# Editing a small helical binder for a Helcobacillus effector-binding domain

The target is an effector-binding domain-containing protein from Helcobacillus: MPQSPAPFESVTVLAPEAEPIAVVKQTGLTFADLPALMDAVFTHLMPTLAAQGVELVGAPLSYYTRLEPSGIDVQVGFPIAEESTAALSEPLQLADTEYTVELSHLPESRVAAHTYMGGYDGLGGAWQSFLGQVAERGLVPTKHFWEVYVTEPTADGDPALNRTDLFIALDNDEDGEPDDLVA

The binder is a 71-residue minibinder, which began as: MKKKRYEYYQKVLRELVKEYADRYEKEYPGNPEIQEAVKEVREALENGEIGYYGFRALIIHLSQFETFLLQ

Predicted complex (target, then binder):
Amino acid sequence: MPQSPAPFESVTVLAPEAEPIAVVKQTGLTFADLPALMDAVFTHLMPTLAAQGVELVGAPLSYYTRLEPSGIDVQVGFPIAEESTAALSEPLQLADTEYTVELSHLPESRVAAHTYMGGYDGLGGAWQSFLGQVAERGLVPTKHFWEVYVTEPTADGDPALNRTDLFIALDNDEDGEPDDLVA
Amino acid sequence: MKKKRYEYYQKVLRELVKEYADRYEKEYPGNPEIQEAVKEVREALENGEIGYYGFRALIIHLSQFETFLLQ
């Protein structure tokens, strides 16, 4: 279930299963490393996966597990069909690059979700507002978050129609005991 | 991607990234981590051709950096 047809117009809490993704995973990156990575993945990943018969089931994503001054750990790629996961039982070479493609999963936890409509220059403000609302509801975010680039804006496109879905994994995963507060 | 469309993206997106980097530089003059990130973005812009997704990454990442590091 890697894609929602309707935007998350307000902050929504979900409990998805771990969703398989086909990604290039990199750790310890700087800002200067990001353009080459993103261009390589989004140019070559679909053809590489198609050659292996892997079915994509949603829009491309970036999944961050670390974003700090000391470095960036990120997984960039696509959600894939469960039936396709066997094709990634061993890593593949991303065609025409030095990167490898591997199977990974989005977190199996509660997540908060919200949709941003607008240009990418407003994305930080959207994250600030989203995280503020998460905190206001007493939810505790982790440092594991991702963006789904639902639309691909063009040079002629209206940036106000650009849709990016924002997700952050929550630390309040319970062992099924929300009502056990009490005594 | 067609050559004419690619050249247009290069021009427009480079200008947008430069404007964004200029804004962060001005808004956070005393923050050495943001100043270093801005410097890295400007160096990336000088190092050759950047595709659409590369420009997107630079814009997004500066914005995320502000959000996730100033907490």
């Amino acid at each position: 279930m890697p894609q929602s047809p309707a935007p998350f117009e307000s902050v929504t809490v979900l409990a998805p299963e771990a969703e398989p993704i086909a990604v290039v995973k990199q750790t310890g990156l700087t800002f200067a490393d990001l353009p080459a990575l993103m261009d390589a993945v989004f140019t070559h990943l679909m053809p590489t996966l198609a050659a292996q018969g892997v079915e994509l089931v949603g829009a491309p994503l970036s999944y961050y597990t670390r974003l700090e001054p000391s470095g960036i750990d990120v997984q960039v790629g696509f959600p894939i069909a469960e039936e396709s996961t066997a094709a990634l039982s061993e890593p593949l070479q991303l065609a025409d690059t030095e990167y490898t493609v591997e199977l990974s999963h989005l977190p199996e936890s509660r997540v908060a979700a919200h949709t941003y409509m607008g240009g990418y220059d407003g994305l930080g403000g959207a994250w600030q507002s989203f995280l503020g609302q998460v905190a206001e509801r007493g939810l505790v975010p982790t440092k594991h978050f991702w963006e789904v680039y639902v639309t691909e804006p063009t040079a002629d496109g209206d940036p106000a129609l650009n849709r990016t879905d924002l997700f952050i994994a929550l630390d309040n995963d319970e062992d099924g005991e929300p009502d056990d507060l009490v005594a | 991607m067609k050559k004419k469309r690619y050249e247009y993206y290069q021009k427009v997106l480079r200008e947008l990234v430069k404007e964004y980097a200029d804004r962060y530089e001005k808004e956070y003059p005393g923050n050495p981590e943001i100043q270093e990130a801005v410097k890295e973005v400007r160096e990336a812009l000088e190092n050759g051709e950047i595709g659409y997704y590369g420009f997107r990454a630079l814009i997004i990442h500066l914005s995320q950096f502000e959000t996730f590091l100033l907490q």

The binder's third helix lies at the centre of the interface. It runs past the target's helical residues Phe31 to Phe42, a greasy patch around Trp127, Leu131 and Phe145, and the charged Glu147. The binder's second helix covers Phe31 and Pro69, while its first helix sits near Asp121 and the target loop from Glu152 to Gly157. That loop carries two acids, Glu152 and Asp156.

The structures and the verdicts below are all computed: a model predicted each complex, and its confidence in the interface stood in for a binding measurement. Each mutant was compared with the incumbent, the best design up to that point.

1. The first mutant carried Glu40Gln, on the second helix. The edit is predicted to improve binding, by a plain margin, so it became part of the incumbent. Glu40's side chain hydrogen-bonded to the backbone of the target's Phe31. Gln40 kept that bond and also packed against Thr30 and Phe31. A neutral amide may suit this largely uncharged patch better than a carboxylate does.

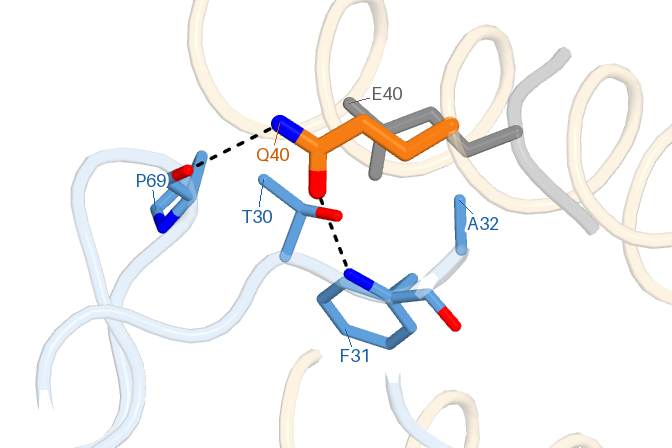
Glu40Gln on the binder, with the old side chain in gray, the new one in orange, and the target's Thr30, Phe31, Ala32 and Pro69 in blue. Dashes in these pictures mark polar contacts in a single prediction; the text follows the consensus of the predictions, so the two can differ.

2. Next came Gly54Met, at the start of the third helix. Introducing Gly54Met into the binder decreased its predicted affinity for the target by a large margin, and the incumbent kept its glycine. Gly54 made a backbone hydrogen bond to the target's Asp39. With methionine there, the model could not place the residue with confidence. The likely problem is size, since glycine has no side chain and methionine has a long one.

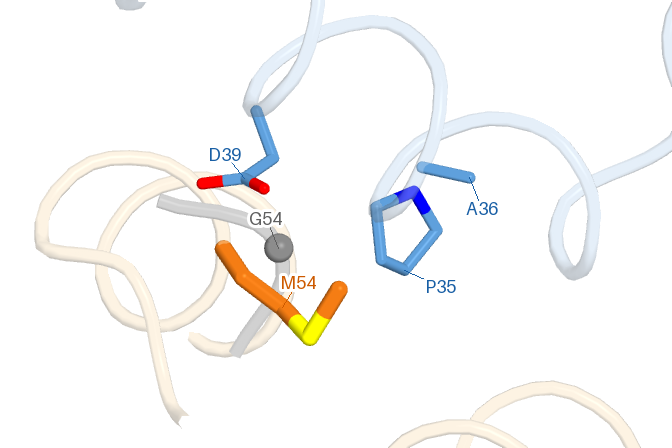
Gly54Met on the binder, with the target's Pro35, Ala36 and Asp39.

3. Arg56Tyr changed a residue on the third helix that faces the target's Tyr120. The predicted grip of the Arg56Tyr variant on the target neither tightens nor loosens, and the edit was not carried forward. Arg56 packed against Tyr120; Tyr56 did too, and also reached Pro153. Nearby, the binder's Tyr52 gained a hydrogen bond to the backbone of Pro153, and Ile59 a contact with Asp121. Either a long arginine or an aromatic ring can evidently lie against Tyr120, which may be why the swap counted for little.

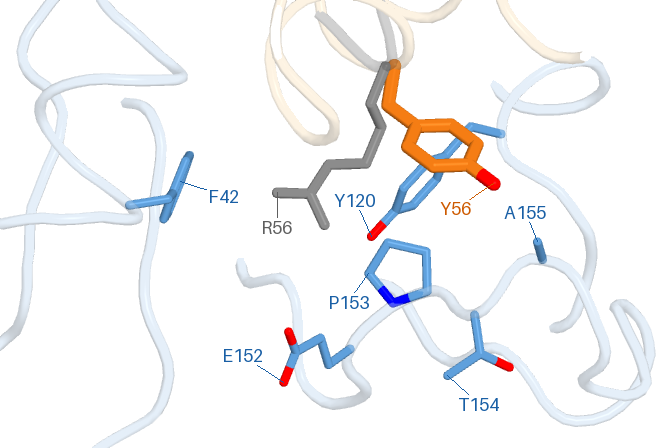
Arg56Tyr on the binder, with the target's Phe42, Tyr120, Glu152, Pro153, Thr154 and Ala155.

4. This mutant combined Tyr9Glu on the first helix with Glu33Asp on the second. For binding to the target, the pair is predicted to be beneficial, by a plain margin, and both edits joined the incumbent. The contacts do not explain why. Tyr9 had hydrogen-bonded to the backbone of Pro153, Thr154 and Ala155 and packed on the last two, whereas Glu9 held no steady contact. Asp33 still rested on Pro69, as Glu33 had. Elsewhere, Ile59 gained Asp121 and Tyr8 lost Ala155. The two edits were never separated, so neither can take the credit.

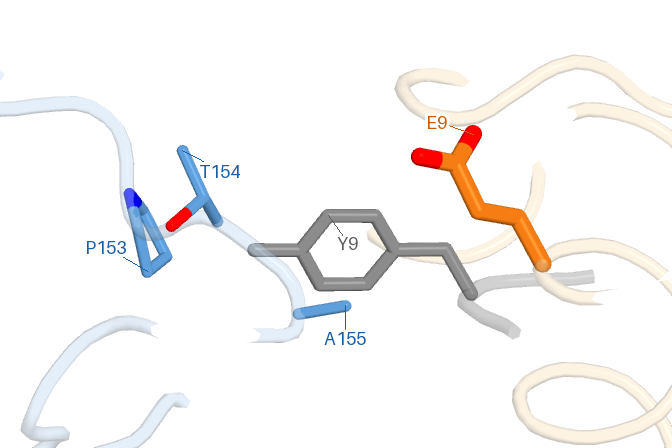
Tyr9Glu on the binder, with the target's Pro153, Thr154 and Ala155.

5. Ser63Thr altered a small polar residue on the third helix. This edit, too, is predicted to improve binding by a plain margin, and it was kept. Ser63's side chain hydrogen-bonded to the backbone of the target's Gly124. Thr63 held that bond and added packing against Asp121, plausibly through its extra methyl group. On the first helix, Arg5 now touched Thr154 and Ala155, and Tyr6 touched Pro153.

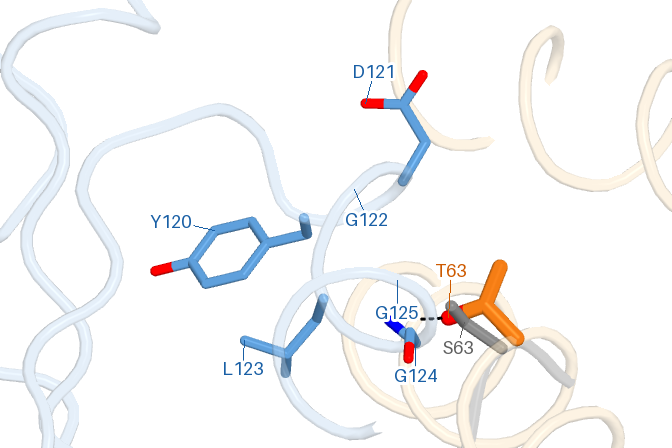
Ser63Thr on the binder, with the target's Tyr120, Asp121, Gly122, Leu123, Gly124 and Gly125.

6. Gln40Met and Ala57Trp were introduced together, on the second and third helices. Introducing them into the binder decreased its predicted affinity for the target by a large margin, so the incumbent stood. Gln40 had bonded to the backbone of Phe31 and packed on Thr30 and Phe31, while Ala57 sat against Met38. Neither replacement could be placed with confidence. Tryptophan is far bulkier than alanine and may not fit beside Met38, but this mutant alone cannot divide the blame.

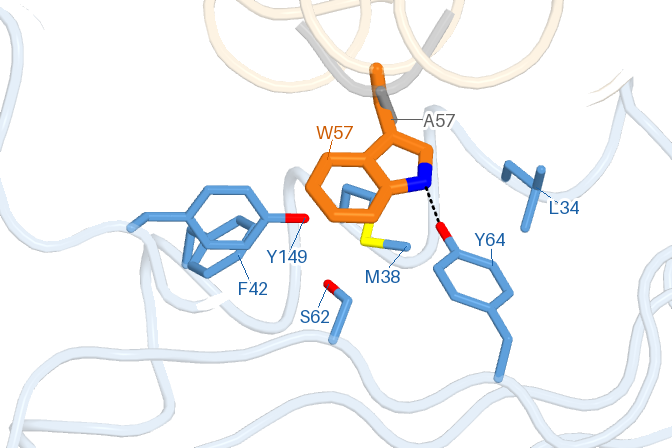
Ala57Trp on the binder, with the target's Leu34, Met38, Phe42, Ser62, Tyr64 and Tyr149.

7. Arg5Met replaced a charged residue near the start of the first helix. The predicted grip of the Arg5Met variant on the target loosens, by a plain margin, and arginine stayed. Arg5 had packed against Thr154 and Ala155, but Met5 found no steady contact. The surrounding target loop carries Glu152 and Asp156, so giving up a positive charge here may be part of the cost.

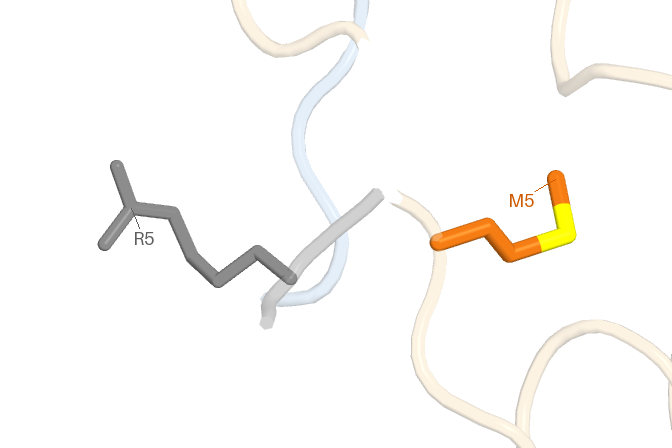
Arg5Met, with the old binder laid onto the new pose; no target residue lies close enough to be drawn.

8. Gln64Asn shortened a side chain on the third helix by one carbon. For binding to the target, Gln64Asn is predicted to be beneficial, by a plain margin, and the incumbent took it on. Gln64 had hydrogen-bonded to Glu147 and packed on Leu67. Asn64 kept the bond to Glu147 and gained another, from its side chain to the backbone of Gly124, which probably outweighs the lost packing. Arg5 also gained a hydrogen bond to the backbone of Thr154, and His61 a contact with Ile72, while Phe68 let go of Leu67.

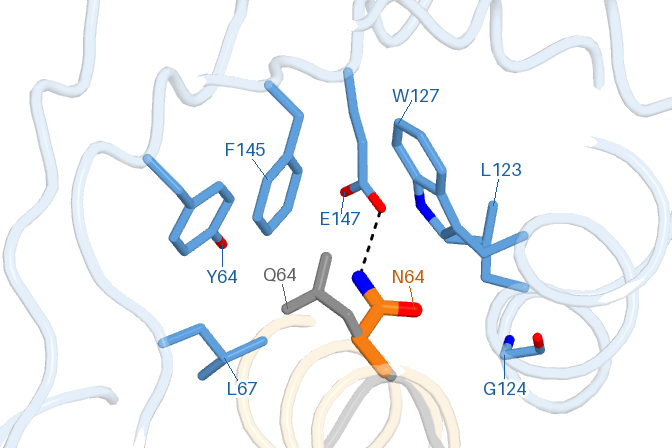
Gln64Asn on the binder, with the target's Tyr64, Leu67, Leu123, Gly124, Trp127, Phe145 and Glu147.

9. Asn64Leu revisited the same position with a greasy side chain. The edit is predicted to impair binding, and by a large margin, so asparagine remained. Leu64 packed against Tyr64, Trp127 and Phe145, but both of Asn64's hydrogen bonds, to Glu147 and to the backbone of Gly124, were gone. Leucine cannot replace them, which likely leaves the charged Glu147 poorly matched. Arg5 also lost its contacts with Pro153 and Thr154.

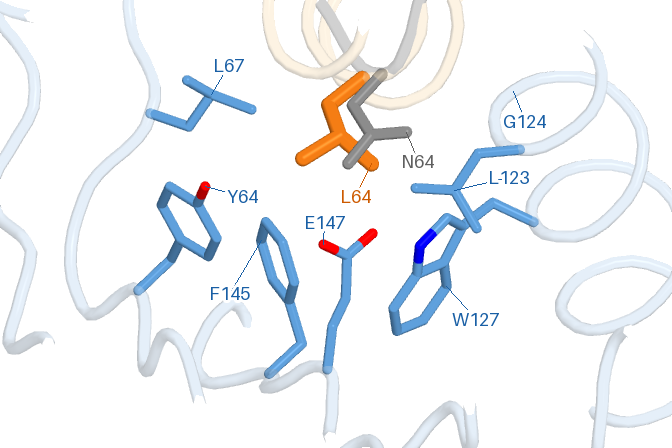
Asn64Leu on the binder, with the target's Tyr64, Leu67, Leu123, Gly124, Trp127, Phe145 and Glu147.

10. Phe68Met swapped an aromatic ring near the end of the third helix for a flexible chain. Introducing Phe68Met into the binder left its predicted affinity for the target about unchanged, and phenylalanine was retained. Both residues packed against Trp127, Leu131 and Phe145. Each is large and hydrophobic, which probably suffices in this greasy patch. Asn64 did lose its bond to Gly124, without a clear predicted penalty.

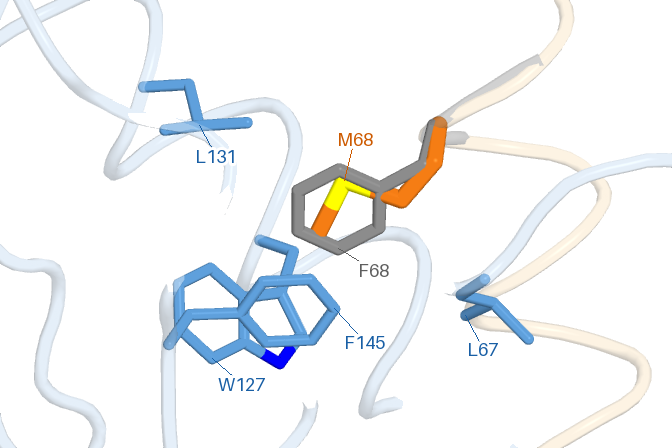
Phe68Met on the binder, with the target's Leu67, Trp127, Leu131 and Phe145.

11. Lys2Leu removed a charge at the beginning of the first helix. The predicted grip of the Lys2Leu variant on the target neither tightens nor loosens, and the edit was not adopted. Lys2 had formed a salt bridge with Glu152; Leu2 packed on Thr154 instead. The binder's Tyr6 then hydrogen-bonded to Glu152, which may have made up for the missing charge.

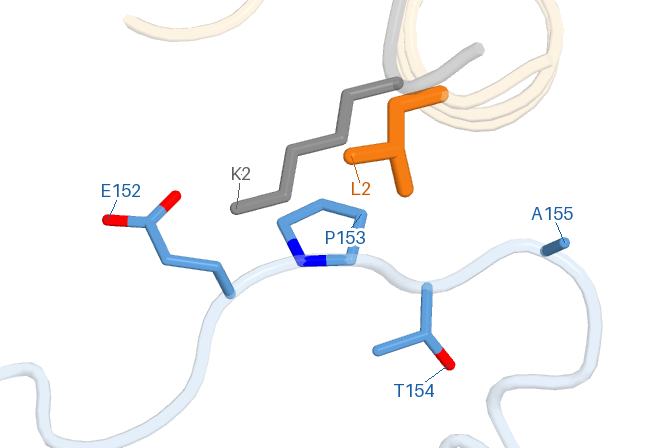
Lys2Leu on the binder, with the target's Glu152, Pro153, Thr154 and Ala155.

12. Here Lys2Leu was paired with Ile34Leu, on the second helix. For binding to the target, the pair is predicted to be neutral, and the incumbent was unchanged. Leu2 gave up the salt bridge with Glu152 and only grazed Pro153, while Tyr6 and Tyr53 both hydrogen-bonded to Glu152, possibly compensating again. Residue 34 had no steady target contact either before or after.

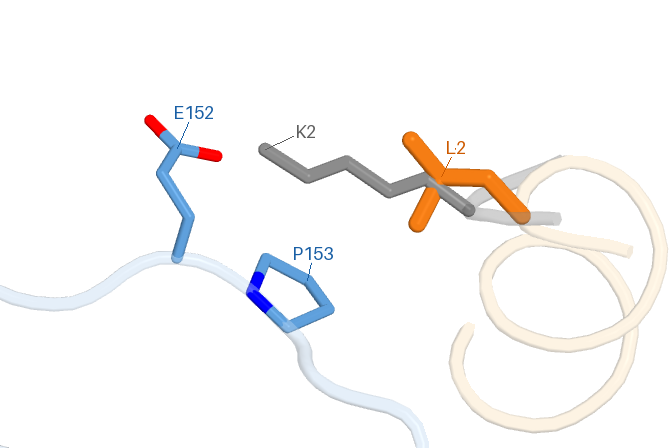
Lys2Leu, from the pair with Ile34Leu, with the target's Glu152 and Pro153.

13. Leu16Lys on the first helix was combined with Phe65Leu on the third. The pair is predicted to impair binding, by a large margin, and neither edit was kept. The local contacts do not show why. Lys16 replaced packing on Asp121 with a salt bridge to it, and Leu65 touched the same Phe31, Leu67, Glu68 and Pro69 as Phe65 had. Arg5 swapped its contacts with Pro153 and Thr154 for a salt bridge with Asp156. Which edit did the harm remains open.

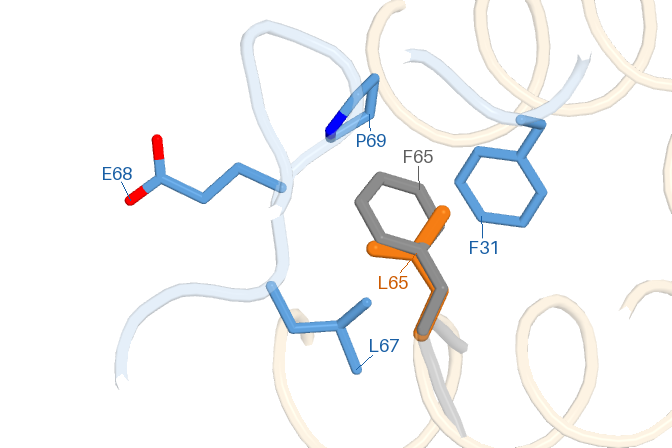
Phe65Leu on the binder, with the target's Phe31, Leu67, Glu68 and Pro69.

14. Ala57Gly tested the smallest possible residue opposite the target's Met38. Introducing Ala57Gly into the binder decreased its predicted affinity for the target, by a plain margin, and alanine stayed. Ala57 packed on Met38, while Gly57 hardly met it. The missing methyl group is the likeliest reason. Arg5 and Tyr6 also lost contacts with the loop, although Tyr20 and Arg56 gained hydrogen bonds to Asp121's backbone and to Tyr120.

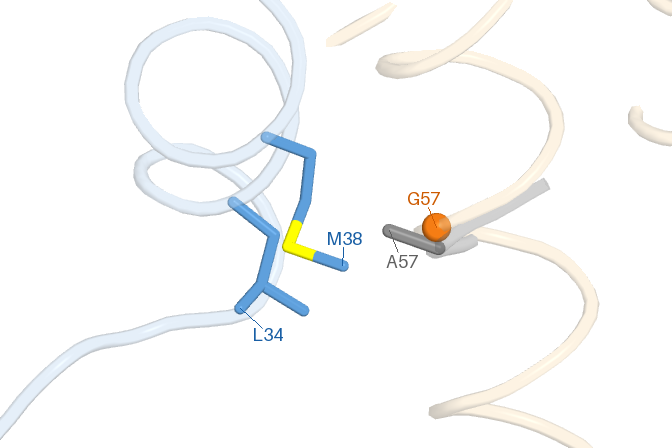
Ala57Gly on the binder, with the target's Leu34 and Met38.

15. Thr67Pro altered the third helix close to the target's Trp127. The predicted grip of the Thr67Pro variant on the target loosens, by a large margin, so threonine was retained. Thr67's side chain had hydrogen-bonded to the backbone of Gly124. Pro67 still packed on Gly124, Trp127 and Gln128, but it has no hydroxyl group with which to make that bond, a probable part of the loss.

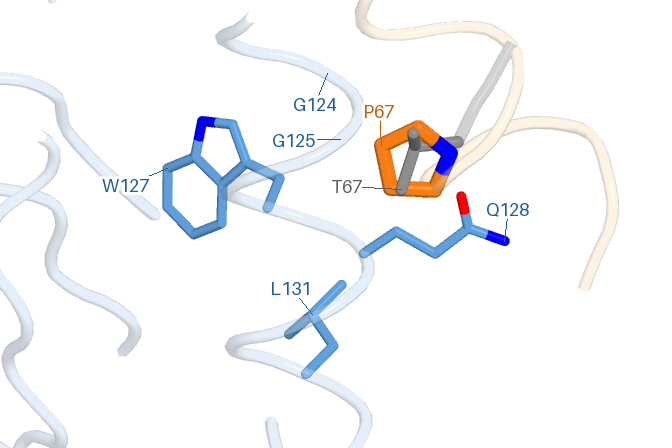
Thr67Pro on the binder, with the target's Gly124, Gly125, Trp127, Gln128 and Leu131.

16. Met1Ser, at the binder's first residue, came with Ala44Thr on the second helix. For binding to the target, the pair is predicted to be detrimental, by a large margin, and the incumbent held. Residue 1 had no steady contact in either form, and Thr44 packed on Ala32 and Pro35 just as Ala44 had. Arg5 lost its contacts with Pro153 and Thr154, but nothing at the edited positions accounts for so large a drop.

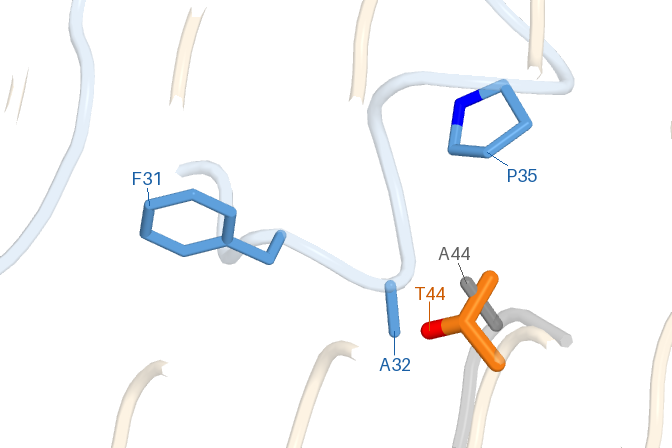
Ala44Thr on the binder, with the target's Phe31, Ala32 and Pro35.

The best design overall was therefore the incumbent set by Gln64Asn. It carries Tyr9Glu, Glu33Asp, Glu40Gln, Ser63Thr and Gln64Asn, and is predicted to bind far better than the starting design: MKKKRYEYEQKVLRELVKEYADRYEKEYPGNPDIQEAVKQVREALENGEIGYYGFRALIIHLTNFETFLLQ

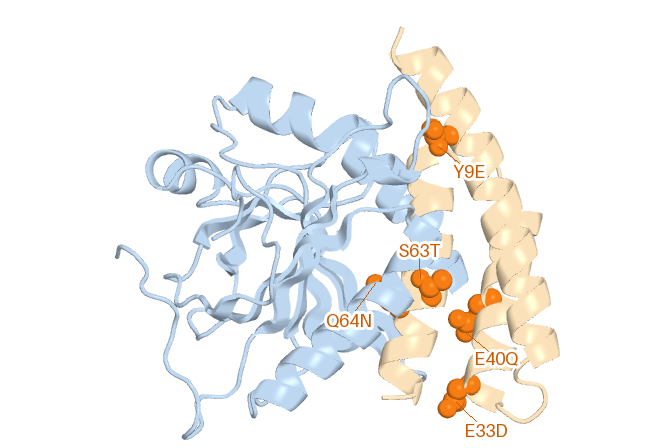
The whole final complex, target in pale blue and binder in pale orange, with the side chains that differ from the start as orange spheres.

What does this target want from a binder? The predictions favor a third helix that is polar where it meets Gly124 and Glu147. Position 63 does best with a small hydroxyl residue, threonine over serine; position 67 favors threonine over proline; and position 64 favors a short amide, not a greasy side chain. One turn further on, position 68 needs bulk and hydrophobicity, but not necessarily a ring.

Near Asp39 and Met38, size matters most. Glycine is favored at 54 and alanine at 57, where glycine appears too small and tryptophan is suspect, though it was tried only alongside another edit. On the second helix, glutamine at 40 is favored over glutamate for holding Phe31.

Along the acidic loop, arginine at 5 is worth keeping, while lysine at 2 looks replaceable and position 56 accepts arginine or tyrosine. Caution is sensible at 16, 65, 1 and 44, where paired edits fared badly and the culprits are unknown. The gain from changing 9 and 33 together is equally unassigned.